Substitutions in a minibinder against a gamma-butyrobetaine hydroxylase-like domain

The target is a gamma-butyrobetaine hydroxylase-like N-terminal domain-containing protein from Planctomycetota, possibly just one domain of it. Its site consists mostly of strands and loops, with two aromatic residues contributed by helices.

Target sequence: MSLHPVELTKTEDRSIVIVWSDDVRHEIPYSALRKACHCAHCNEERINPKPAPPTNQLTVLSAAEARPLDIEVMHPVGNYAYNIHFSDGHSAGIYTFDLLRQIGDAVPKS

Starting design, a helical minibinder of 65 residues: SWEQYAASYAPAMKWAVSDGNKRFVEEYGREMLRRMRENGAPERAYRKYERIFRRALREVEAMNQ

Co-folded model of the target and the binder:
């Protein structure tokens, strides 16, 4: 990939700003990043979703899942990706620069 | 190339500064310089990014005071 991030900044609104090597600026909500996770577990949930629980049962969330989503770690992988660790415990997501660019392009501009 | 390693690691190191995470600043800075050397970075480029790393360490240490 010829494009790569040159700046990564967190905002007060739970989003990441990425400035790209071609001067494109993206602001991506953490929830959009988390939803786009392509780790093996998230792909398995997407392909084989669990049956819905009975509608009259309460869903129990862990303390981490109940809190607003945050990014805990931005770990470089080679020279082509970041491994992003989220506060809900998901830590296996590898976001290639191509994937990050696609996610940013898909976010509605406001 | 050594430029791509510097380009990918430096933003991640600055992100770690913003989190106040000295251990990741150290890890990413050391790995950046190692990858740059392994991929033939000229000494001037190595010294430039070494100064960037040292500045990031000072910044994160100041945040943790």
């Amino acid at each position: 990939m010829s494009l790569h991030p040159v700046e990564l900044t967190k905002t007060e609104d739970r989003s990441i700003v990425i400035v790209w090597s071609d001067d494109v600026r993206h602001e991506i909500p953490y929830s959009a990043l988390r939803k786009a996770c392509h780790c093996a577990h998230c792909n398995e949930e997407r392909i084989n979703p669990k049956p819905a629980p009975p509608t009259n049962q309460l869903t129990v969330l862990s303390a981490a899942e109940a809190r607003p989503l945050d990014i805990e770690v931005m770990h470089p992988v080679g020279n082509y990706a970041y491994n992003i660790h989220f506060s809900d415990g998901h830590s296996a997501g590898i976001y290639t620069f191509d994937l990050l660019r696609q996610i940013g392009d898909a976010v509605p501009k406001s | 190339s050594w430029e791509q390693y510097a380009a990918s690691y430096a933003p991640a190191m600055k992100w770690a500064v913003s989190d106040g995470n000295k251990r990741f600043v150290e890890e990413y800075g050391r790995e950046m310089l190692r990858r740059m050397r392994e991929n033939g970075a000229p000494e001037r480029a190595y010294r430039k990014y070494e100064r960037i790393f040292r500045r990031a360490l000072r910044e994160v240490e100041a945040m943790n005071q």

Every structure here, and every gain, loss or unchanged result, is a computational estimate rather than a measurement. Each trial makes substitutions in the binder and is compared with the best design so far.

Q: In trial 1, does p.Ser8Arg/p.Glu27Lys weaken the interaction between binder and target?

A: Yes, the predicted interaction weakens greatly, and the starting design stays. In binder helix 1, Ser8 lies against target Asn79 and Phe97 and makes a backbone hydrogen bond to Tyr82. Binder Glu27, in helix 2, only grazes target His75. The variant cannot be placed reliably on the target. Arginine may be too long and charged for this partly aromatic spot, but this trial cannot separate the substitutions.

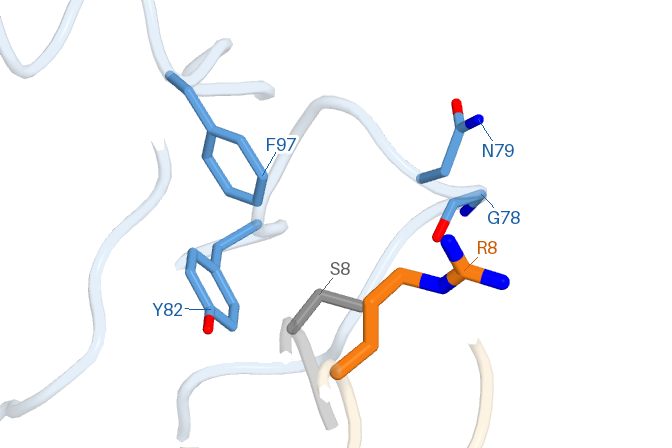
p.Ser8Arg near target Asn79, Tyr82 and Phe97, with the old side chain gray, the new one orange and target residues blue. Dashes in these pictures mark polar contacts in a single prediction; the text follows the consensus of the predictions, so the two can differ.

Q: For trial 2, could you say whether the binder attaches better after p.Pro11Ala/p.Asp19Asn?

A: Yes, it is predicted to attach better, and both substitutions carry forward. In helix 1, Pro11 touches target Val6 and Leu8, whereas alanine touches Glu7 and Leu8. Binder Asp19 forms a salt bridge with target Lys10, whereas asparagine hydrogen-bonds to Lys10 and the backbone of Ile71 and Glu72. Binder Trp15 also gains target Tyr30 and a hydrogen bond to the Ile71 backbone, although binder Tyr28 loses its bond to the target Met74 backbone. Removing proline may regularize the helix, and asparagine can donate hydrogen bonds that aspartate cannot. Either could explain the gain.

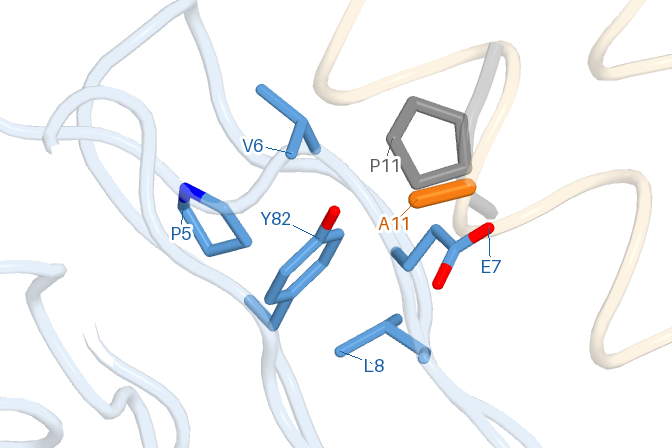
p.Pro11Ala beside target Val6, Glu7 and Leu8.

Q: Good or bad for binding in trial 3: p.Ala12Ser/p.Phe24Tyr?

A: Bad, by prediction, so neither is kept. Serine in helix 1 retains alanine's contact with target Pro76 and adds a hydrogen bond to the Met74 backbone. Tyrosine in helix 2 retains target Val73 and adds packing and a hydrogen bond with His75. However, binder Tyr28 loses its own bond to that histidine, and binder Ser8 leaves target Phe97. The new hydroxyls may disturb more than they contribute.

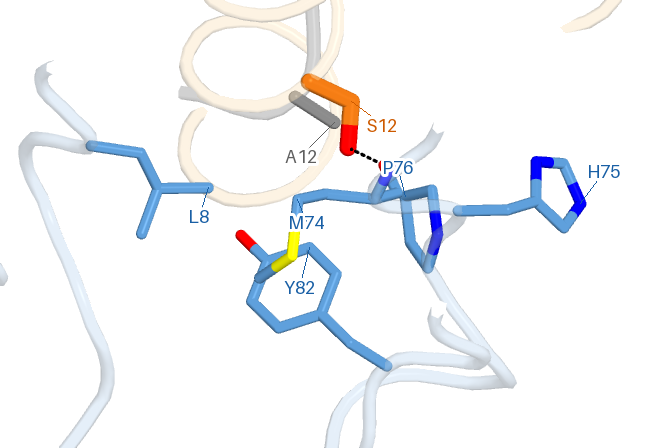
p.Ala12Ser beside target Met74, His75 and Pro76.

Q: Plainly, does p.Ser8Ile/p.Ala45Glu help or harm binding in trial 4?

A: It helps predicted binding, and both substitutions join the best design so far. Binder Ile8 keeps serine's backbone hydrogen bond to target Tyr82 and its contact with Phe97, and now also nestles against His4, Pro76, Asn79 and Tyr82. Binder position 45, in helix 3, has no lasting target contact before or after. Better filling of a largely nonpolar pocket is the likely reason, although isoleucine is not tested alone.

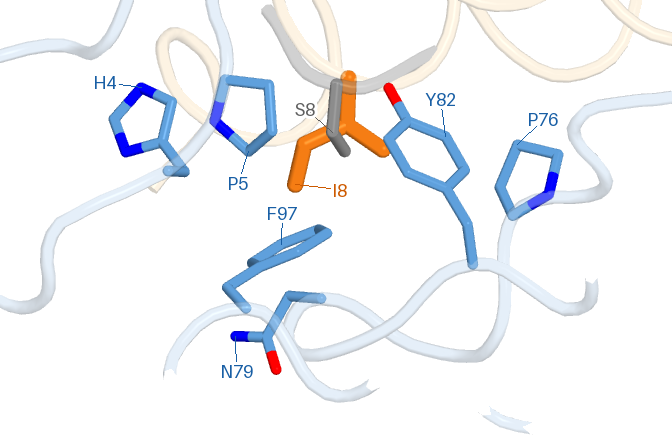
p.Ser8Ile among target His4, Pro76, Asn79, Tyr82 and Phe97.

Q: Does p.Gln4Ser/p.Tyr28Asp weaken the interaction in trial 5?

A: Yes, the modelled interaction weakens, and the pair is dropped. Binder position 4, in helix 1, touches target His4 either way. In helix 2, Tyr28 spans target Val73, His75 and Pro76, while aspartate keeps only His75, including the hydrogen bond. This suggests that the bond cannot make up for the ring's broad surface.

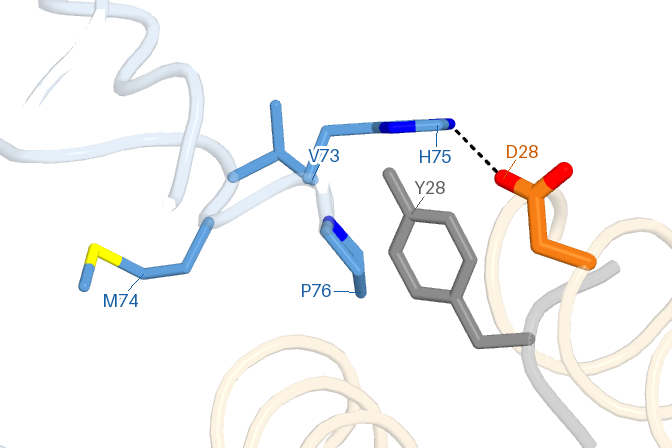
p.Tyr28Asp facing target Val73, His75 and Pro76.

Q: In trial 6, does the binder attach better after p.Ile8Leu?

A: No, it is predicted to attach far less well, so isoleucine stays. Leucine keeps the other pocket contacts but loses target His4. Binder Ala7 and Ala11 also part from target Val6 and Glu7, respectively. The two side chains are equal in size and branch at different atoms, so shape probably governs how this helix seats.

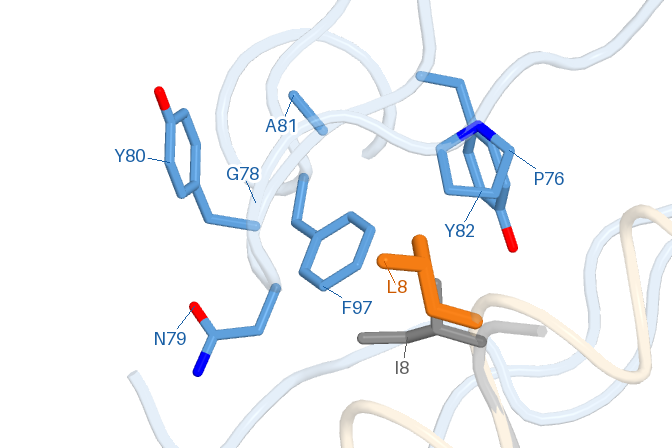
p.Ile8Leu among target Pro76, Asn79, Tyr82 and Phe97.

Q: Good or bad for binding in trial 7: p.Trp15Asn/p.Phe24Met?

A: Very bad, as computed, and neither is retained. Trp15, in binder helix 1, contacts target Leu8, Thr9, Lys10, Ile16, Tyr30, Ile71, Val73 and Met74, a surface that asparagine merely skims. Binder Met24 loses phenylalanine's hold on target Val73. A new salt bridge from binder Lys14 to target Glu7 does not rescue the design. Emptying the tryptophan's hydrophobic pocket is plausibly the main cost.

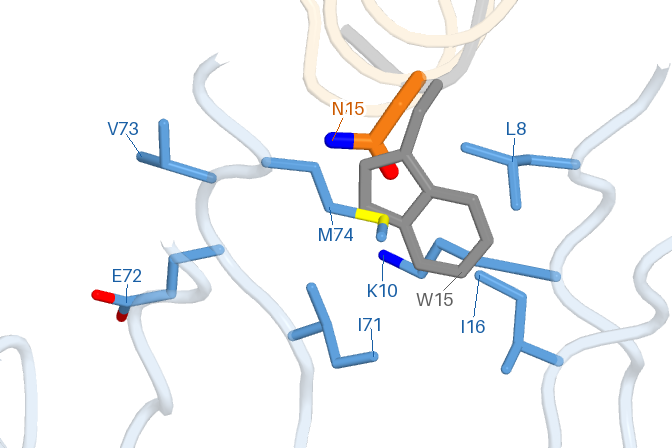
p.Trp15Asn among target Leu8, Lys10, Ile16, Ile71 and Met74.

Q: Does p.Asn21Ser/p.Glu50Arg help or harm binding in trial 8?

A: Neither, really: predicted binding is about the same, and the pair is not adopted. Asn21, in a binder loop, hydrogen-bonds to the target Glu72 backbone, while serine makes no persistent contact. Binder position 50, in helix 3, makes none in either form. The loop's bond appears dispensable.

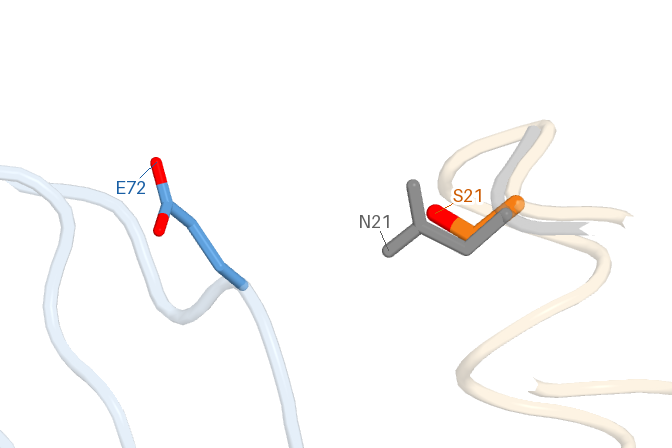
p.Asn21Ser near target Glu72.

Q: In trial 9, does p.Ala11Met/p.Glu27Lys weaken the interaction?

A: Yes, the computed interaction is much weaker, and both are discarded. Methionine adds target Val6 to alanine's Glu7 and Leu8, but binder Gln4 and Ile8 lose target His4, and binder Ala7 loses target Val6. Binder position 27 still only brushes target His75. Extra bulk at position 11 may wedge the start of the helix away.

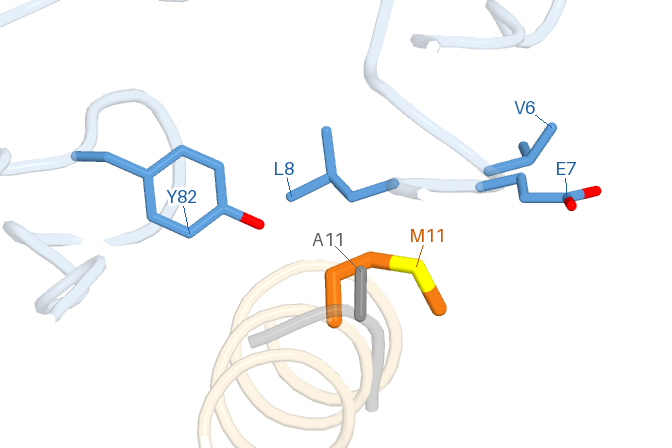
p.Ala11Met beside target Val6, Glu7 and Leu8.

Q: For trial 10, could you say whether the binder attaches better after p.Tyr9Phe/p.Glu27Lys?

A: No, it is expected to attach far less well, and the pair is set aside. Tyr9, in binder helix 1, rests on target Pro76, and binder Glu27 sits at the fringe by target His75. The variant has no dependable modelled placement. Phenylalanine lacks only a hydroxyl, and the earlier contacts do not explain so large a loss.

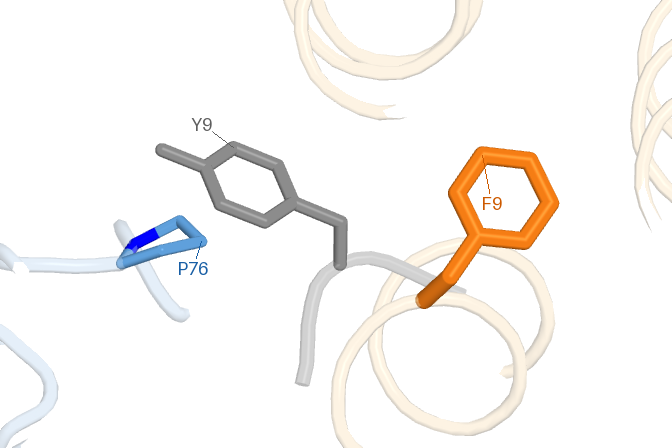
p.Tyr9Phe near target Pro76, with the variant laid onto the earlier design's pose.

Q: Good or bad for binding in trial 11: p.Glu27His?

A: Neither good nor bad in the prediction, so glutamate stays. Its glancing contact with target His75 gives way to no regular contact at all, suggesting that this position contributes little.

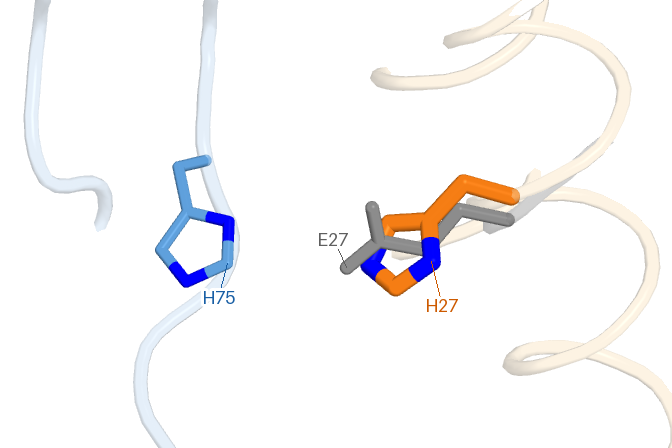
p.Glu27His near target His75.

Q: Plainly, does p.Glu27Lys alone help or harm binding in trial 12?

A: Neither, by prediction, and it is not kept. Lysine grazes target His75 as glutamate does. Binder Tyr5 gains target Gly78, while binder Trp15 loses target Val73. Since the charge reversal is tolerated, the losses in trials 9 and 10 probably trace to binder Met11 and Phe9, though combined effects remain possible. The same reasoning implicates Arg8 in trial 1, less firmly because that design differs elsewhere.

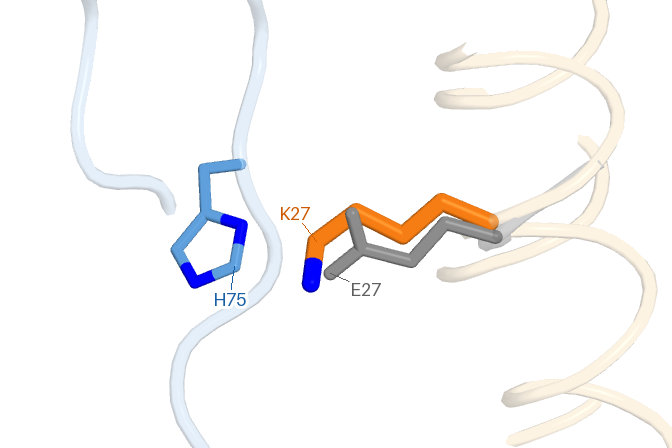
p.Glu27Lys near target His75.

Q: Does p.Trp15Phe/p.Ser18Ala weaken the interaction in trial 13?

A: No, the predicted interaction is essentially unaffected, and the best design so far stands. Phenylalanine retains target Leu8, Lys10, Ile16, Ile71, Val73 and Met74, giving up Thr9, Tyr30 and the hydrogen bond to the Ile71 backbone. Ala18, in binder helix 1, loses serine's faint contact with target Lys10. Set beside the asparagine result, this suggests that aromatic bulk at position 15 matters more than the hydrogen bond.

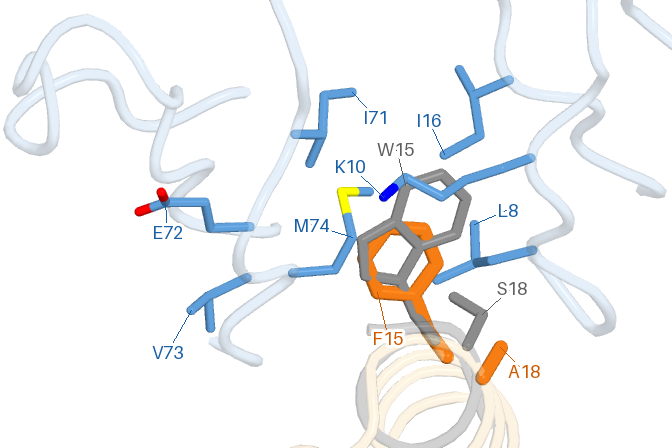
p.Trp15Phe/p.Ser18Ala with target Leu8, Lys10, Ile16, Ile71 and Met74.

Q: In trial 14, does the binder attach better after p.Asn19Leu/p.Tyr28Ser?

A: No, it is modelled to attach less well, and neither carries forward. Leucine touches target Lys10 and Glu72, but its side chain cannot form asparagine's hydrogen bonds. Serine falls short of the target Val73, His75 and Pro76 patch that tyrosine covers. Binder Trp15 also loses its bond to the target Ile71 backbone. Either substitution could be responsible.

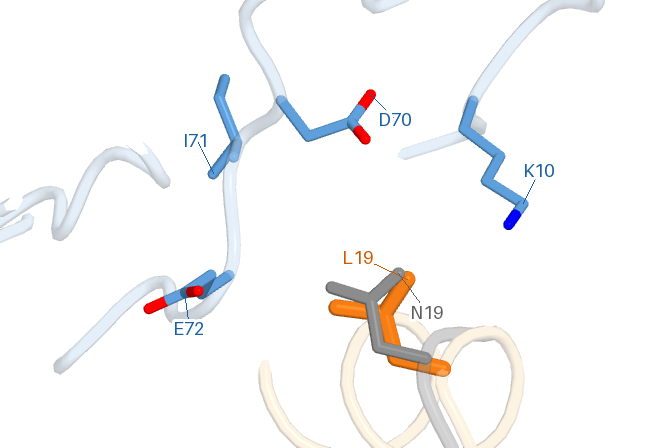
p.Asn19Leu beside target Lys10, Ile71 and Glu72.

Q: Good or bad for binding in trial 15: p.Phe24Arg?

A: Good for predicted binding, and this becomes the best design so far. Arginine lies against target Val73 just as phenylalanine does, so the contacts do not explain the gain. Its hydrocarbon stem may preserve the packing while its charged tip suits a partly exposed position.

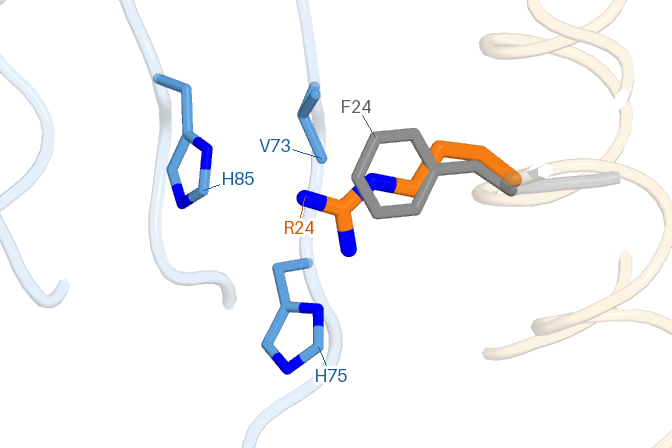
p.Phe24Arg near target Val73, His75 and His85.

Q: Does p.Ile8Leu/p.Glu26Arg help or harm binding in trial 16?

A: It harms predicted binding greatly, and both are dropped. Leucine again loses target His4 while keeping the rest of the pocket. Binder position 26, in helix 2, has no stable target contact either way, and a new hydrogen bond from binder Gln4 to target Ser2 does not compensate. Given trial 6, leucine is the probable cause.

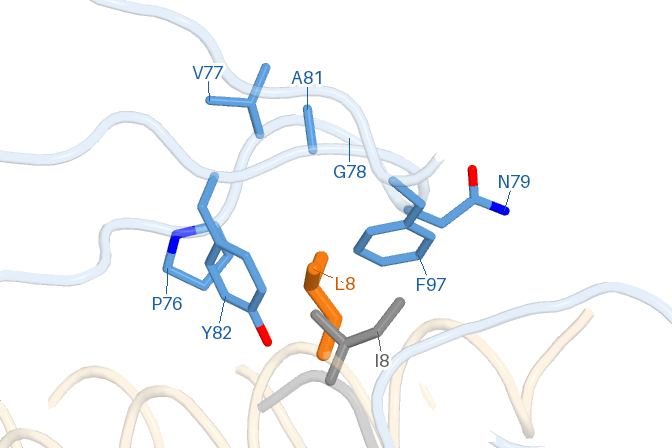
p.Ile8Leu beside target Pro76, Asn79, Tyr82 and Phe97.

Q: In trial 17, does p.Tyr9Ile/p.Ala11Tyr weaken the interaction?

A: Yes, the computed interaction weakens sharply, so neither stays. Binder Ile9 still touches target Pro76. Binder Tyr11 keeps target Glu7 and Leu8 and adds a hydrogen bond to the Val6 backbone. Yet binder Gln4 and Ile8 lose target His4, and binder Ala7 loses target Val6, just as with methionine at position 11. That repetition suggests crowding, although replacing binder Tyr9 may also contribute.

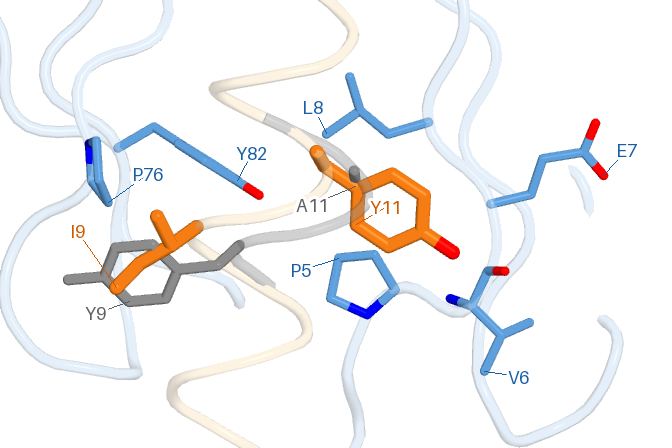
p.Tyr9Ile/p.Ala11Tyr with target Val6, Glu7, Leu8 and Pro76.

Q: For trial 18, could you say whether the binder attaches better after p.Tyr28Ser?

A: No, it is predicted to attach less well, and tyrosine stays. Serine gives up target Val73, His75 and Pro76, including the His75 hydrogen bond. A new bond from binder Tyr9 to the target Gly78 backbone does not offset this. The substitution could by itself account for trial 14, leaving the effect of binder Leu19 uncertain.

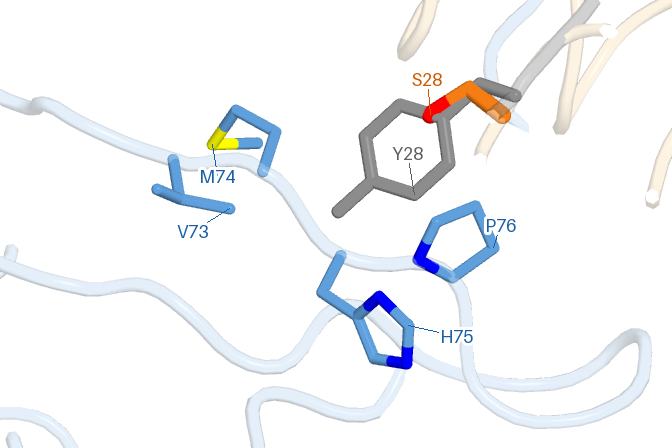
p.Tyr28Ser facing target Val73, His75 and Pro76.

The best design overall carries p.Ser8Ile/p.Pro11Ala/p.Asp19Asn/p.Phe24Arg/p.Ala45Glu. It is predicted to bind far better than the starting design, with a confidently modelled interface.

Final sequence: SWEQYAAIYAAAMKWAVSNGNKRRVEEYGREMLRRMRENGAPEREYRKYERIFRRALREVEAMNQ

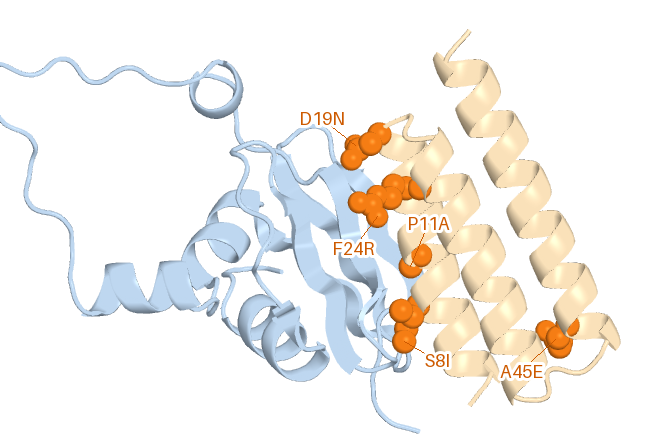
The whole final complex, with the target pale blue, the binder pale orange and side chains that differ from the start as orange spheres.

For this target, the predictions favor two hydrophobic anchors on binder helix 1. One is isoleucine at position 8, among target His4, Pro76, Asn79, Tyr82 and Phe97. The other is tryptophan or phenylalanine at position 15, against target Leu8, Ile16, Ile71 and Met74. Between them, the favored designs have tyrosine at position 9 and small alanines at 11 and 12. Asparagine at 19, introduced together with alanine at 11, supplies hydrogen bonds to target Lys10 and the nearby backbone. On helix 2, the predictions favor tyrosine at 28 across target Val73, His75 and Pro76, and arginine over phenylalanine at 24. Binder positions 18, 21, 27 and 50 appear to tolerate the changes tried.

The predictions argue most directly against leucine at binder position 8 and a short polar residue at 28. Paired substitutions also count against arginine at 8, replacing tyrosine at 9, bulk at 11 and a small polar residue at 15. An added hydrogen bond is not expected to improve binding when it comes at the expense of the anchors' fit.